Editing an antibody Fv against a putative replication factor A protein 3

The target, putative replication factor A protein 3 from Hamiltosporidium magnivora (possibly a single domain of it): MFINKDSLKNHINETVQIIGKVSRIEPPLIFLNTPEGDIKVTFVNLHKYTKSYICVTGKVQQDLTIQEIHVDHMGDNFDVEVYERIDK

The starting antibody Fv: VH: EVQLVESGGGLVKPGGSLRLSCAASGFTFTKAFMNWVRQAPGKGLEWVGRISILPGSNPTDYAAPVKGRFTISRDDSKNTLYLQMNSLKSEDTAVYYCTTSYVTADDFEIRSYWGQGTLVTVSS VL: QSVLTQPPSVSGAPGQRVTISCTGSSSNIGGGEEVYWYQQLPGTAPKLIIYGNDDRASGVPDRFSASKSGPSASLAITGLQAEDEADYYCQSYDGYSKYYSVFGTGTKVTVL

Predicted starting complex, target first:
Amino acid sequence: MFINKDSLKNHINETVQIIGKVSRIEPPLIFLNTPEGDIKVTFVNLHKYTKSYICVTGKVQQDLTIQEIHVDHMGDNFDVEVYERIDK
Amino acid sequence: EVQLVESGGGLVKPGGSLRLSCAASGFTFTKAFMNWVRQAPGKGLEWVGRISILPGSNPTDYAAPVKGRFTISRDDSKNTLYLQMNSLKSEDTAVYYCTTSYVTADDFEIRSYWGQGTLVTVSS
Amino acid sequence: QSVLTQPPSVSGAPGQRVTISCTGSSSNIGGGEEVYWYQQLPGTAPKLIIYGNDDRASGVPDRFSASKSGPSASLAITGLQAEDEADYYCQSYDGYSKYYSVFGTGTKVTVL
């Protein structure tokens, strides 16, 4: 289920999907930039991270960080404007 | 510049114990995943376990053959990784490598470095 | 404990291309886990050469390349040179026990 930052509090202990750009890495955290602000993602394994859009699948924690389960790279042709309209 | 130096290997009888150390330098130890990997003589690489970098706790994970017998710990003030090996068996005979993995902040590159290894021989 | 399957050996003449396969399952590579490749020269520790399926580590020549498709990965060495004679290992993660590393069985590359 794709969600945005403002909805995280409604999905604690649930597995969600969020698309954003990696803005900063401070191990064990990734900062995932979204229109509503950065979301902190705790990574469990090292991944190849790009400066383009990624989709993080992960479990929402009590402190509203996401514990990573899976990362998909959206590629250079990802249309973020279409995606943001769907999330309205 | 990055160095990992293992020590503490040697000959031990079955049922015995050894503690391996890995002195690290040239990178930010607290931001690096640390692993132990072993290689039996003439054989391939086998993952032994890892220690996480989560603040306040450092969760550990182990391969099935060593779970309950081996314990990984780290001392961030000394930049040192440890492997406590108990109830050793002949199948634990191997060169034990300390290895680090981390991601760079600027380019998001993955770096990985390995020590020279230390030999553990478990034999009567 | 899972293992990734590699051929025991491959060989080629200088200047030729060799490839090394690495076959996993849906619980690792086939489940989307990334693939790493290591080179182990005789008598030395392994060295990372490929990360993230297809990115070369710093200082690795561009005659090394890799790819992943489904449950399988492949390392290619073009322009084979004598110094490429080594053991090569793939590595990934277990998709169920996310913290567990899985190594390949290893492949000896011989330069004829």
């Amino acid at each position: 289920m794709f969600i945005n930052k403002d909805s995280l509090k409604n999905h604690i202990n649930e597995t969600v999907q969020i698309i954003g750009k990696v803005s900063r890495i401070e191990p064990p955290l990734i900062f995932l930039n979204t229109p509503e602000g950065d979301i902190k993602v705790t990574f469990v394994n090292l991944h190849k991270y790009t400066k383009s859009y990624i989709c993080v699948t992960g479990k929402v924690q009590q402190d509203l960080t996401i514990q990573e389960i899976h990362v998909d790279h959206m590629g250079d042709n990802f249309d973020v404007e279409v995606y943001e309209r769907i999330d309205k | 510049e990055v160095q990992l130096v293992e020590s503490g290997g040697g000959l031990v009888k079955p049922g015995g114990s050894l503690r391996l150390s890995c002195a690290a330098s040239g990178f930010t130890f607290t931001k690096a995943f640390m692993n132990w990997v072993r290689q039996a003589p003439g054989k391939g690489l086998e993952w032994v376990g890892r220690i996480s970098i989560l603040p306040g706790s450092n969760p550990t994970d182990y391969a099935a053959p060593v779970k309950g017998r081996f314990t990984i710990s780290r001392d961030d003030s000394k930049n040192t990784l440890y492997l406590q090996m108990n109830s050793l068996k002949s199948e634990d005979t191997a060169v034990y490598y300390c290895t680090t993995s981390y991601v760079t902040a600027d380019d998001f590159e993955i770096r990985s470095y390995w020590g020279q290894g230390t030999l553990v021989t478990v034999s009567s | 404990q899972s293992v990734l399957t590699q051929p025991p050996s491959v060989s080629g003449a200088p200047g030729q291309r060799v490839t090394i396969s690495c076959t996993g399952s849906s619980s690792n590579i086939g489940g989307g886990e990334e693939v790493y490749w290591y080179q182990q020269l005789p008598g030395t520790a392994p060295k990372l050469i490929i990360y993230g399926n297809d990115d070369r580590a710093s200082g690795v020549p561009d005659r090394f390349s890799a790819s992943k498709s489904g449950p399988s990965a492949s390392l290619a060495i073009t322009g084979l040179q004598a110094e490429d004679e080594a053991d090569y290992y793939c590595q990934s993660y277990d998709g169920y026990s996310k913290y567990y590393s899985v190594f390949g069985t290893g492949t000896k590359v011989t330069v004829l």

Heavy-chain residues carry the prefix H:, light-chain residues L:, and target residues none, with sequential numbering along each chain. Every structure and every effect on binding described here is predicted by computation, and none has been measured.

The site centres on a target loop running from F43 to K51, together with the stretch from V22 to P28 and the nearby histidines H70 and H73. The heavy chain starts out covering mostly nonpolar residues such as I25, P27, P28, F43 and L46, while the light chain makes largely polar contacts around N45, H47 and K48. Each mutant is built on the running best, initially the starting design, and compared with it.

The first mutant is L:D54->N in CDR-L2, where the aspartate forms a salt bridge with K48. It performs about as well as the starting design in silico and is not kept. The asparagine still hydrogen-bonds to K48. Losing the charge may matter little because neighbouring L:D55 also pairs with that lysine.

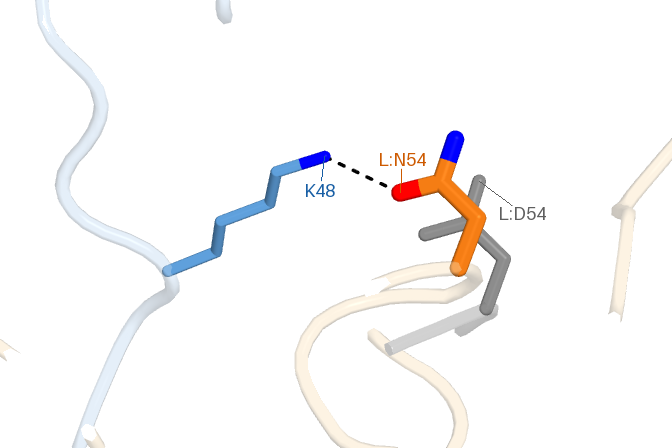
L:D54->N beside K48, with the old side chain gray, the new one orange and target residues blue. The close-ups each come from a single predicted structure, whose polar contacts are dashed; the discussion ignores those that don't recur across predictions.

Next comes H:R50->D/H:S101->G/L:E34->D. H:R50 in CDR-H2 hydrogen-bonds to N45 and the V44 backbone, and H:S101 in CDR-H3 rests against L46. L:E34 in CDR-L1 lies against H47 and K48, bonding to the histidine and to the lysine's backbone. This mutant underperforms badly in silico. No reliable pose emerges, so there are no new contacts to read. Shortening two hydrogen-bonding side chains and reversing the charge of one could undo the hold on the central loop, but the edits cannot be judged separately.

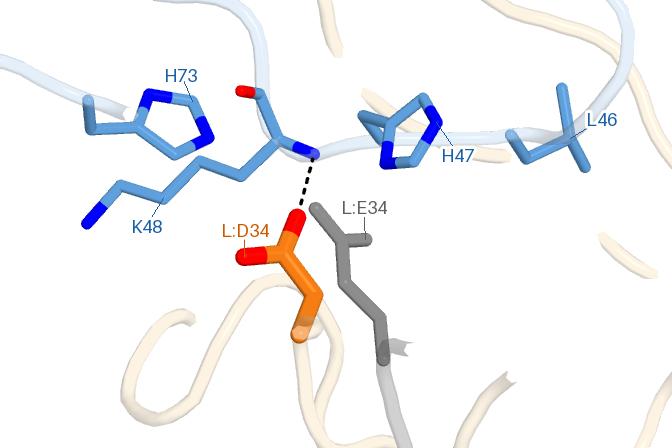
L:E34->D, shown with target residues L46, H47, K48 and H73.

L:Y93->W replaces a CDR-L3 tyrosine that packs against N45. The result in silico is essentially a tie, and the tyrosine stays. Tryptophan only grazes N45, which suggests that close aromatic packing here contributes little.

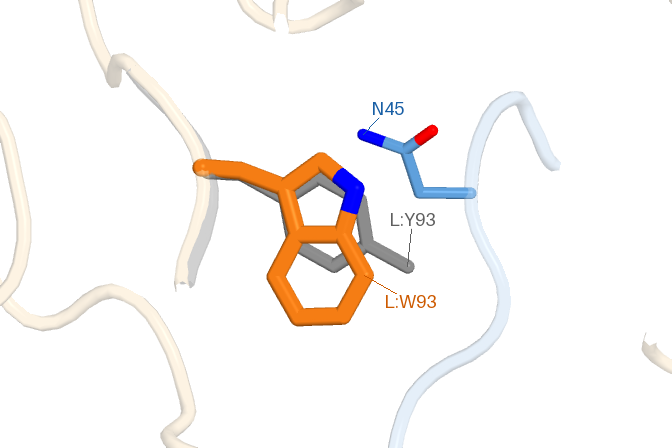
L:Y93->W near N45, with the old binder laid onto the new pose.

L:Y93->K puts a flexible, charged side chain in place of the same ring against N45. It outperforms the starting design in silico and becomes the running best. Lysine keeps the N45 contact, while elsewhere H:I53 gains contact with F43 and L:Y36 loses its hydrogen bond to the L46 backbone. A slimmer residue may let the Fv settle a little differently, though the contacts give no clear explanation.

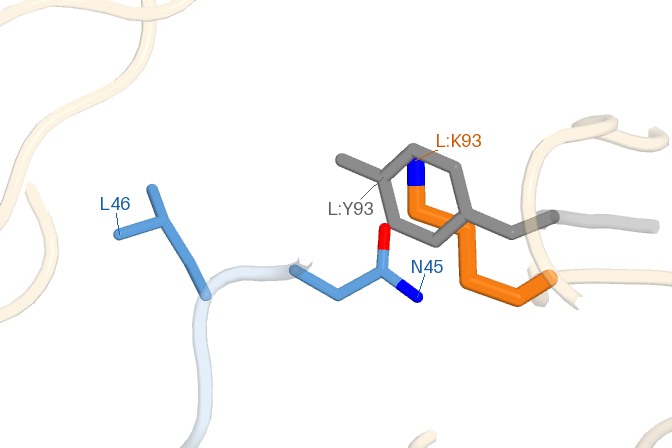
L:Y93->K with target residues N45 and L46.

In L:Y36->R/L:K98->Y/L:Y99->D, the CDR-L1 residue L:Y36 only brushes L46 beforehand. In CDR-L3, L:K98 bonds to N45 through its own backbone, and L:Y99 packs against V44. The mutant comes out level in silico and is set aside. The new L:Y98 keeps the backbone bond and takes over the V44 contact, while L:D99 and L:R36 sit at the fringes of N45 and L46, respectively. L:Y100 gains a bond to the L46 backbone, and H:I110 loses touch with H47. The gains and losses plausibly cancel.

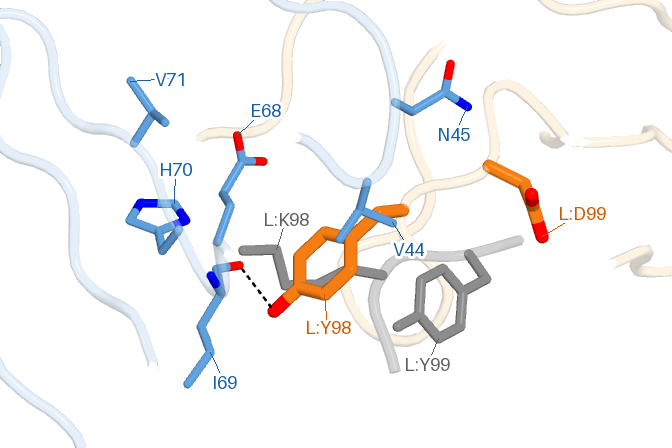
L:K98->Y/L:Y99->D with V44, N45 and target residues E68 to V71.

L:K98->R makes a conservative change at the residue whose backbone bonds to N45. In silico it makes no appreciable difference, so lysine remains. Arginine preserves the bond and adds packing against H70. A main-chain bond need not depend on the side chain, which may explain why both tyrosine and arginine are accommodated.

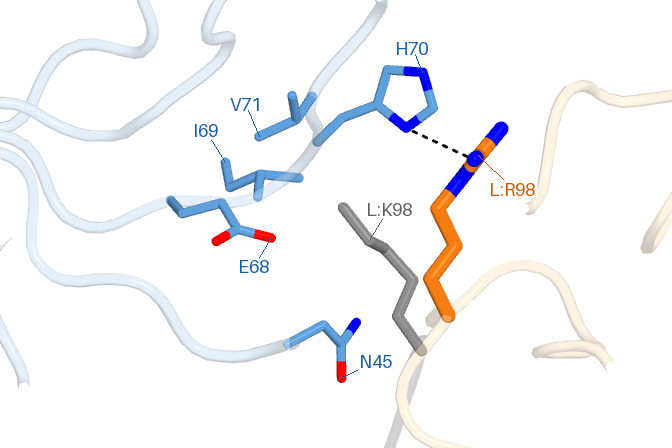
L:K98->R with N45 and target residues E68 to V71.

H:A105->E lengthens a CDR-H3 alanine that hardly reaches I25. This mutant outperforms the running best in silico and replaces it, carrying L:K93 along. The glutamate packs against P27, with no salt bridge seen. The likely benefit is reach, since its methylene groups can lie on the proline ring while the charged end may stay in water.

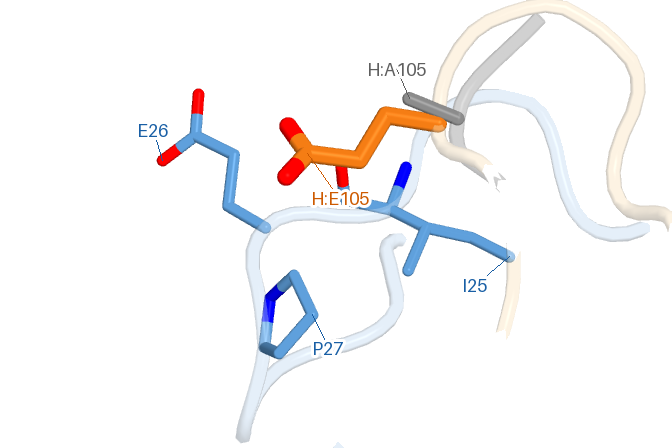
H:A105->E beside I25, E26 and P27.

H:V103->I/H:E105->A/L:K93->Y enlarges a CDR-H3 valine that sits against I25 and L46, and reverts the residues touching P27 and N45. It underperforms in silico and is dropped. Isoleucine adds contact with Y49 and the L:Y36 bond to the L46 backbone returns, but alanine no longer reaches P27. Undoing two favourable edits could account for the decline, so the isoleucine's own effect is unknown.

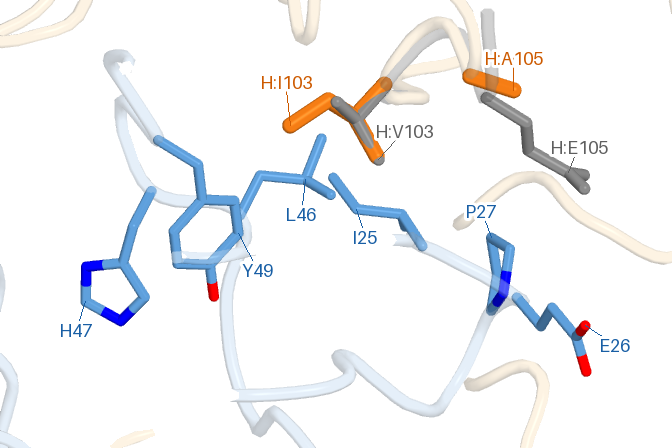
H:V103->I/H:E105->A with I25, E26, P27, L46, H47 and Y49.

The next mutant is H:F33->Y/H:V103->L/L:Y36->M. H:F33 in CDR-H1 lies against F43, V44 and L46, H:V103 against I25 and L46, and L:Y36 at the edge of L46. In silico, the combination underperforms by a wide margin. The new tyrosine bonds to the F43 backbone but loses L46, and the leucine spreads onto F43 and Y49. Methionine makes no lasting contact, and H:I53 leaves F43. Two enlarged side chains may crowd the same nonpolar patch, so additional contacts need not mean a better fit.

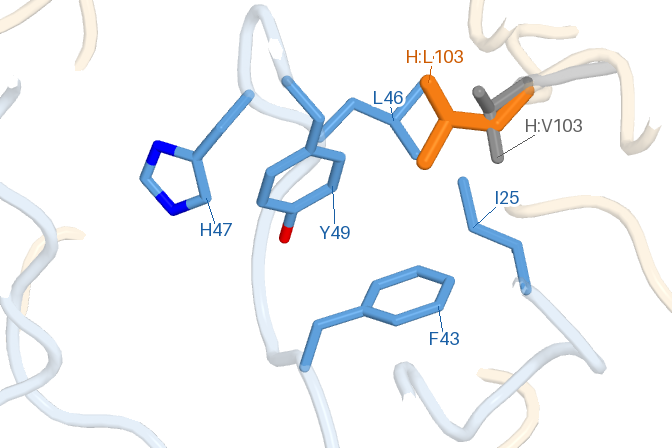
H:V103->L among I25, F43, L46, H47 and Y49.

H:V103->Q/L:E33->L/L:Y36->W changes the valine on I25 and L46 along with two CDR-L1 residues that lightly touch H70 and L46, respectively. It too underperforms severely in silico. The model finds no trustworthy pose. A polar amide between nonpolar side chains is a plausible cause, as is the bulk of tryptophan, but neither is tested alone.

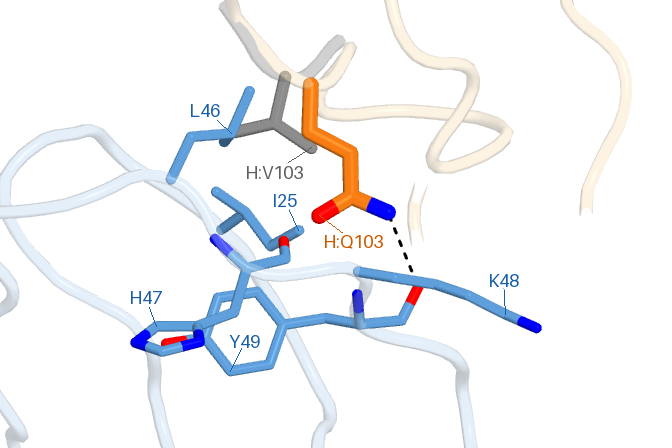
H:V103->Q with I25 and target residues L46 to Y49.

H:F33->Y/L:D54->S/L:D55->W alters the ring on F43, V44 and L46, plus both CDR-L2 aspartates that form salt bridges with K48. The mutant heavily underperforms the running best in silico. Tyrosine bonds to the F43 backbone but gives up packing on V44 and L46, and H:I53 again loses F43. Serine has no stable partner, while tryptophan lies against K48 and T50. New bonds from H:E109 to K48, H:F108 to the K48 backbone and L:E33 to H70 do not compensate. Either the lost aspartates or the disturbed packing could be responsible.

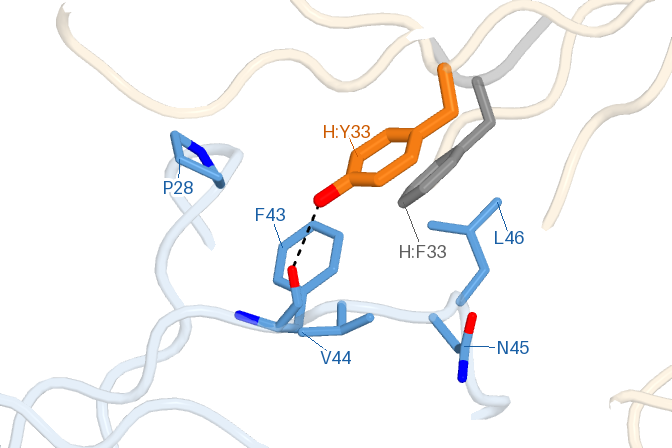
H:F33->Y with P28 and target residues F43 to L46.

In H:I53->L/H:G56->I/H:S101->E, the CDR-H2 isoleucine packs against P28 and F43, the nearby glycine has no consistent target contact, and the serine by now only skims L46. The mutant outperforms the running best in silico, and all three edits are carried forward. Leucine covers P27 as well as P28 and F43, glutamate packs against L46, and H:F108 gains T50. H:I56 makes no steady contact with the target. Fuller coverage of the nonpolar surface is a reasonable explanation, though no single edit can take the credit.

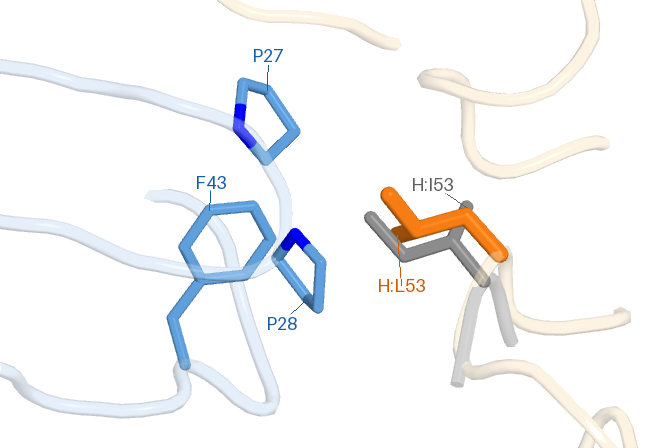
H:I53->L with P27, P28 and F43.

H:F33->Y/H:F108->Y/L:E34->S changes three well-connected residues. H:F33 rests on F43, V44 and L46, and H:F108 in CDR-H3 spans V22 to I25, Y49 and T50. L:E34 bonds to H47, H73 and the K48 backbone. The mutant underperforms sharply in silico. The tyrosines bond to the backbones of F43 and S23, respectively, but serine keeps none of the glutamate's contacts. H:E101 also loses L46, and H:V103 loses Y49. The missing glutamate is a likely cause, although the added hydroxyls may also fit poorly.

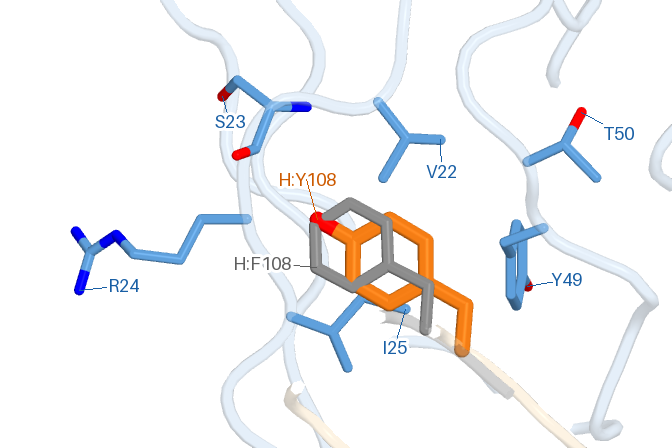
H:F108->Y with V22 to I25, Y49 and T50.

H:I110->F places a ring where a CDR-H3 isoleucine touches L46 and H47. It neither gains nor loses ground in silico and is not adopted. Phenylalanine keeps only L46, while H:E101 loses L46 and H:F108 loses Y49 and T50. The contacts do not explain why these losses cost so little.

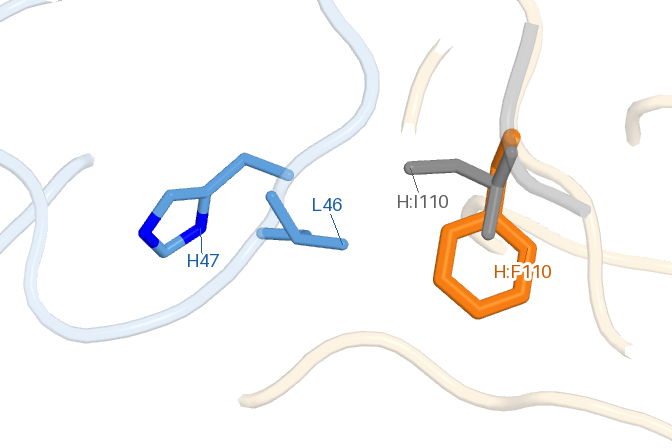
H:I110->F beside L46 and H47.

L:K98->R is then tried on the current running best, where the lysine's backbone still bonds to N45. Again the two are about equal in silico, and lysine is retained. This time arginine holds no steady contact, suggesting that even the backbone bond is not critical.

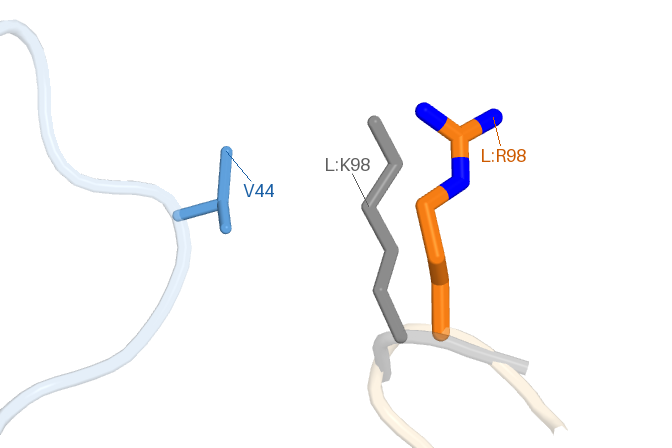
L:K98->R with target residue V44.

The best design overall is H:I53->L/H:G56->I/H:S101->E/H:A105->E/L:Y93->K. It far outperforms the starting design in silico, and its interface is predicted with confidence.

Its sequence: VH: EVQLVESGGGLVKPGGSLRLSCAASGFTFTKAFMNWVRQAPGKGLEWVGRISLLPISNPTDYAAPVKGRFTISRDDSKNTLYLQMNSLKSEDTAVYYCTTEYVTEDDFEIRSYWGQGTLVTVSS VL: QSVLTQPPSVSGAPGQRVTISCTGSSSNIGGGEEVYWYQQLPGTAPKLIIYGNDDRASGVPDRFSASKSGPSASLAITGLQAEDEADYYCQSKDGYSKYYSVFGTGTKVTVL

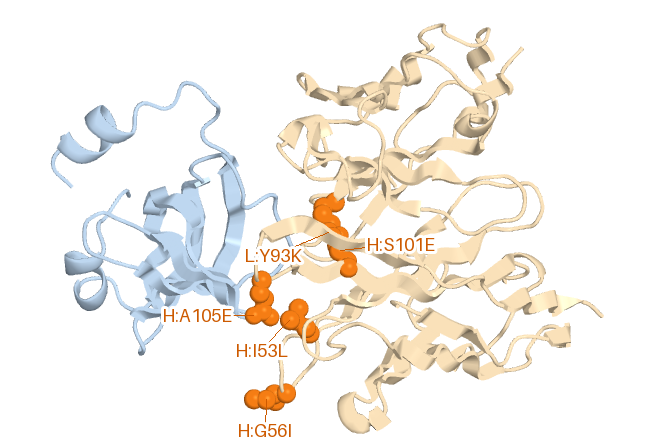
The final complex, with the target pale blue, the binder pale orange and side chains that differ from the start as orange spheres.

For this target, the predictions favour close packing from the heavy chain: phenylalanine at H:33 on F43, V44 and L46, valine at H:103 on I25, L46 and Y49, and phenylalanine at H:108 across V22 to I25, Y49 and T50. They favour extra reach toward P27 from glutamate at H:105 and, as a group, leucine at H:53, isoleucine at H:56 and glutamate at H:101. Lysine is preferred to an aromatic ring at L:93, while L:98 and H:110 tolerate some variation.

The predicted polar anchors are H:R50 on V44 and N45, L:E34 on H47, H73 and the K48 backbone, and the CDR-L2 aspartates on K48, of which L:D54 can become asparagine. The predictions argue against shortening H:R50 or L:E34, removing both aspartates, adding a hydroxyl to H:F33 or H:F108, and making H:V103 larger or polar. Each of these changes appears only alongside other edits, so they are cautions and not isolated effects.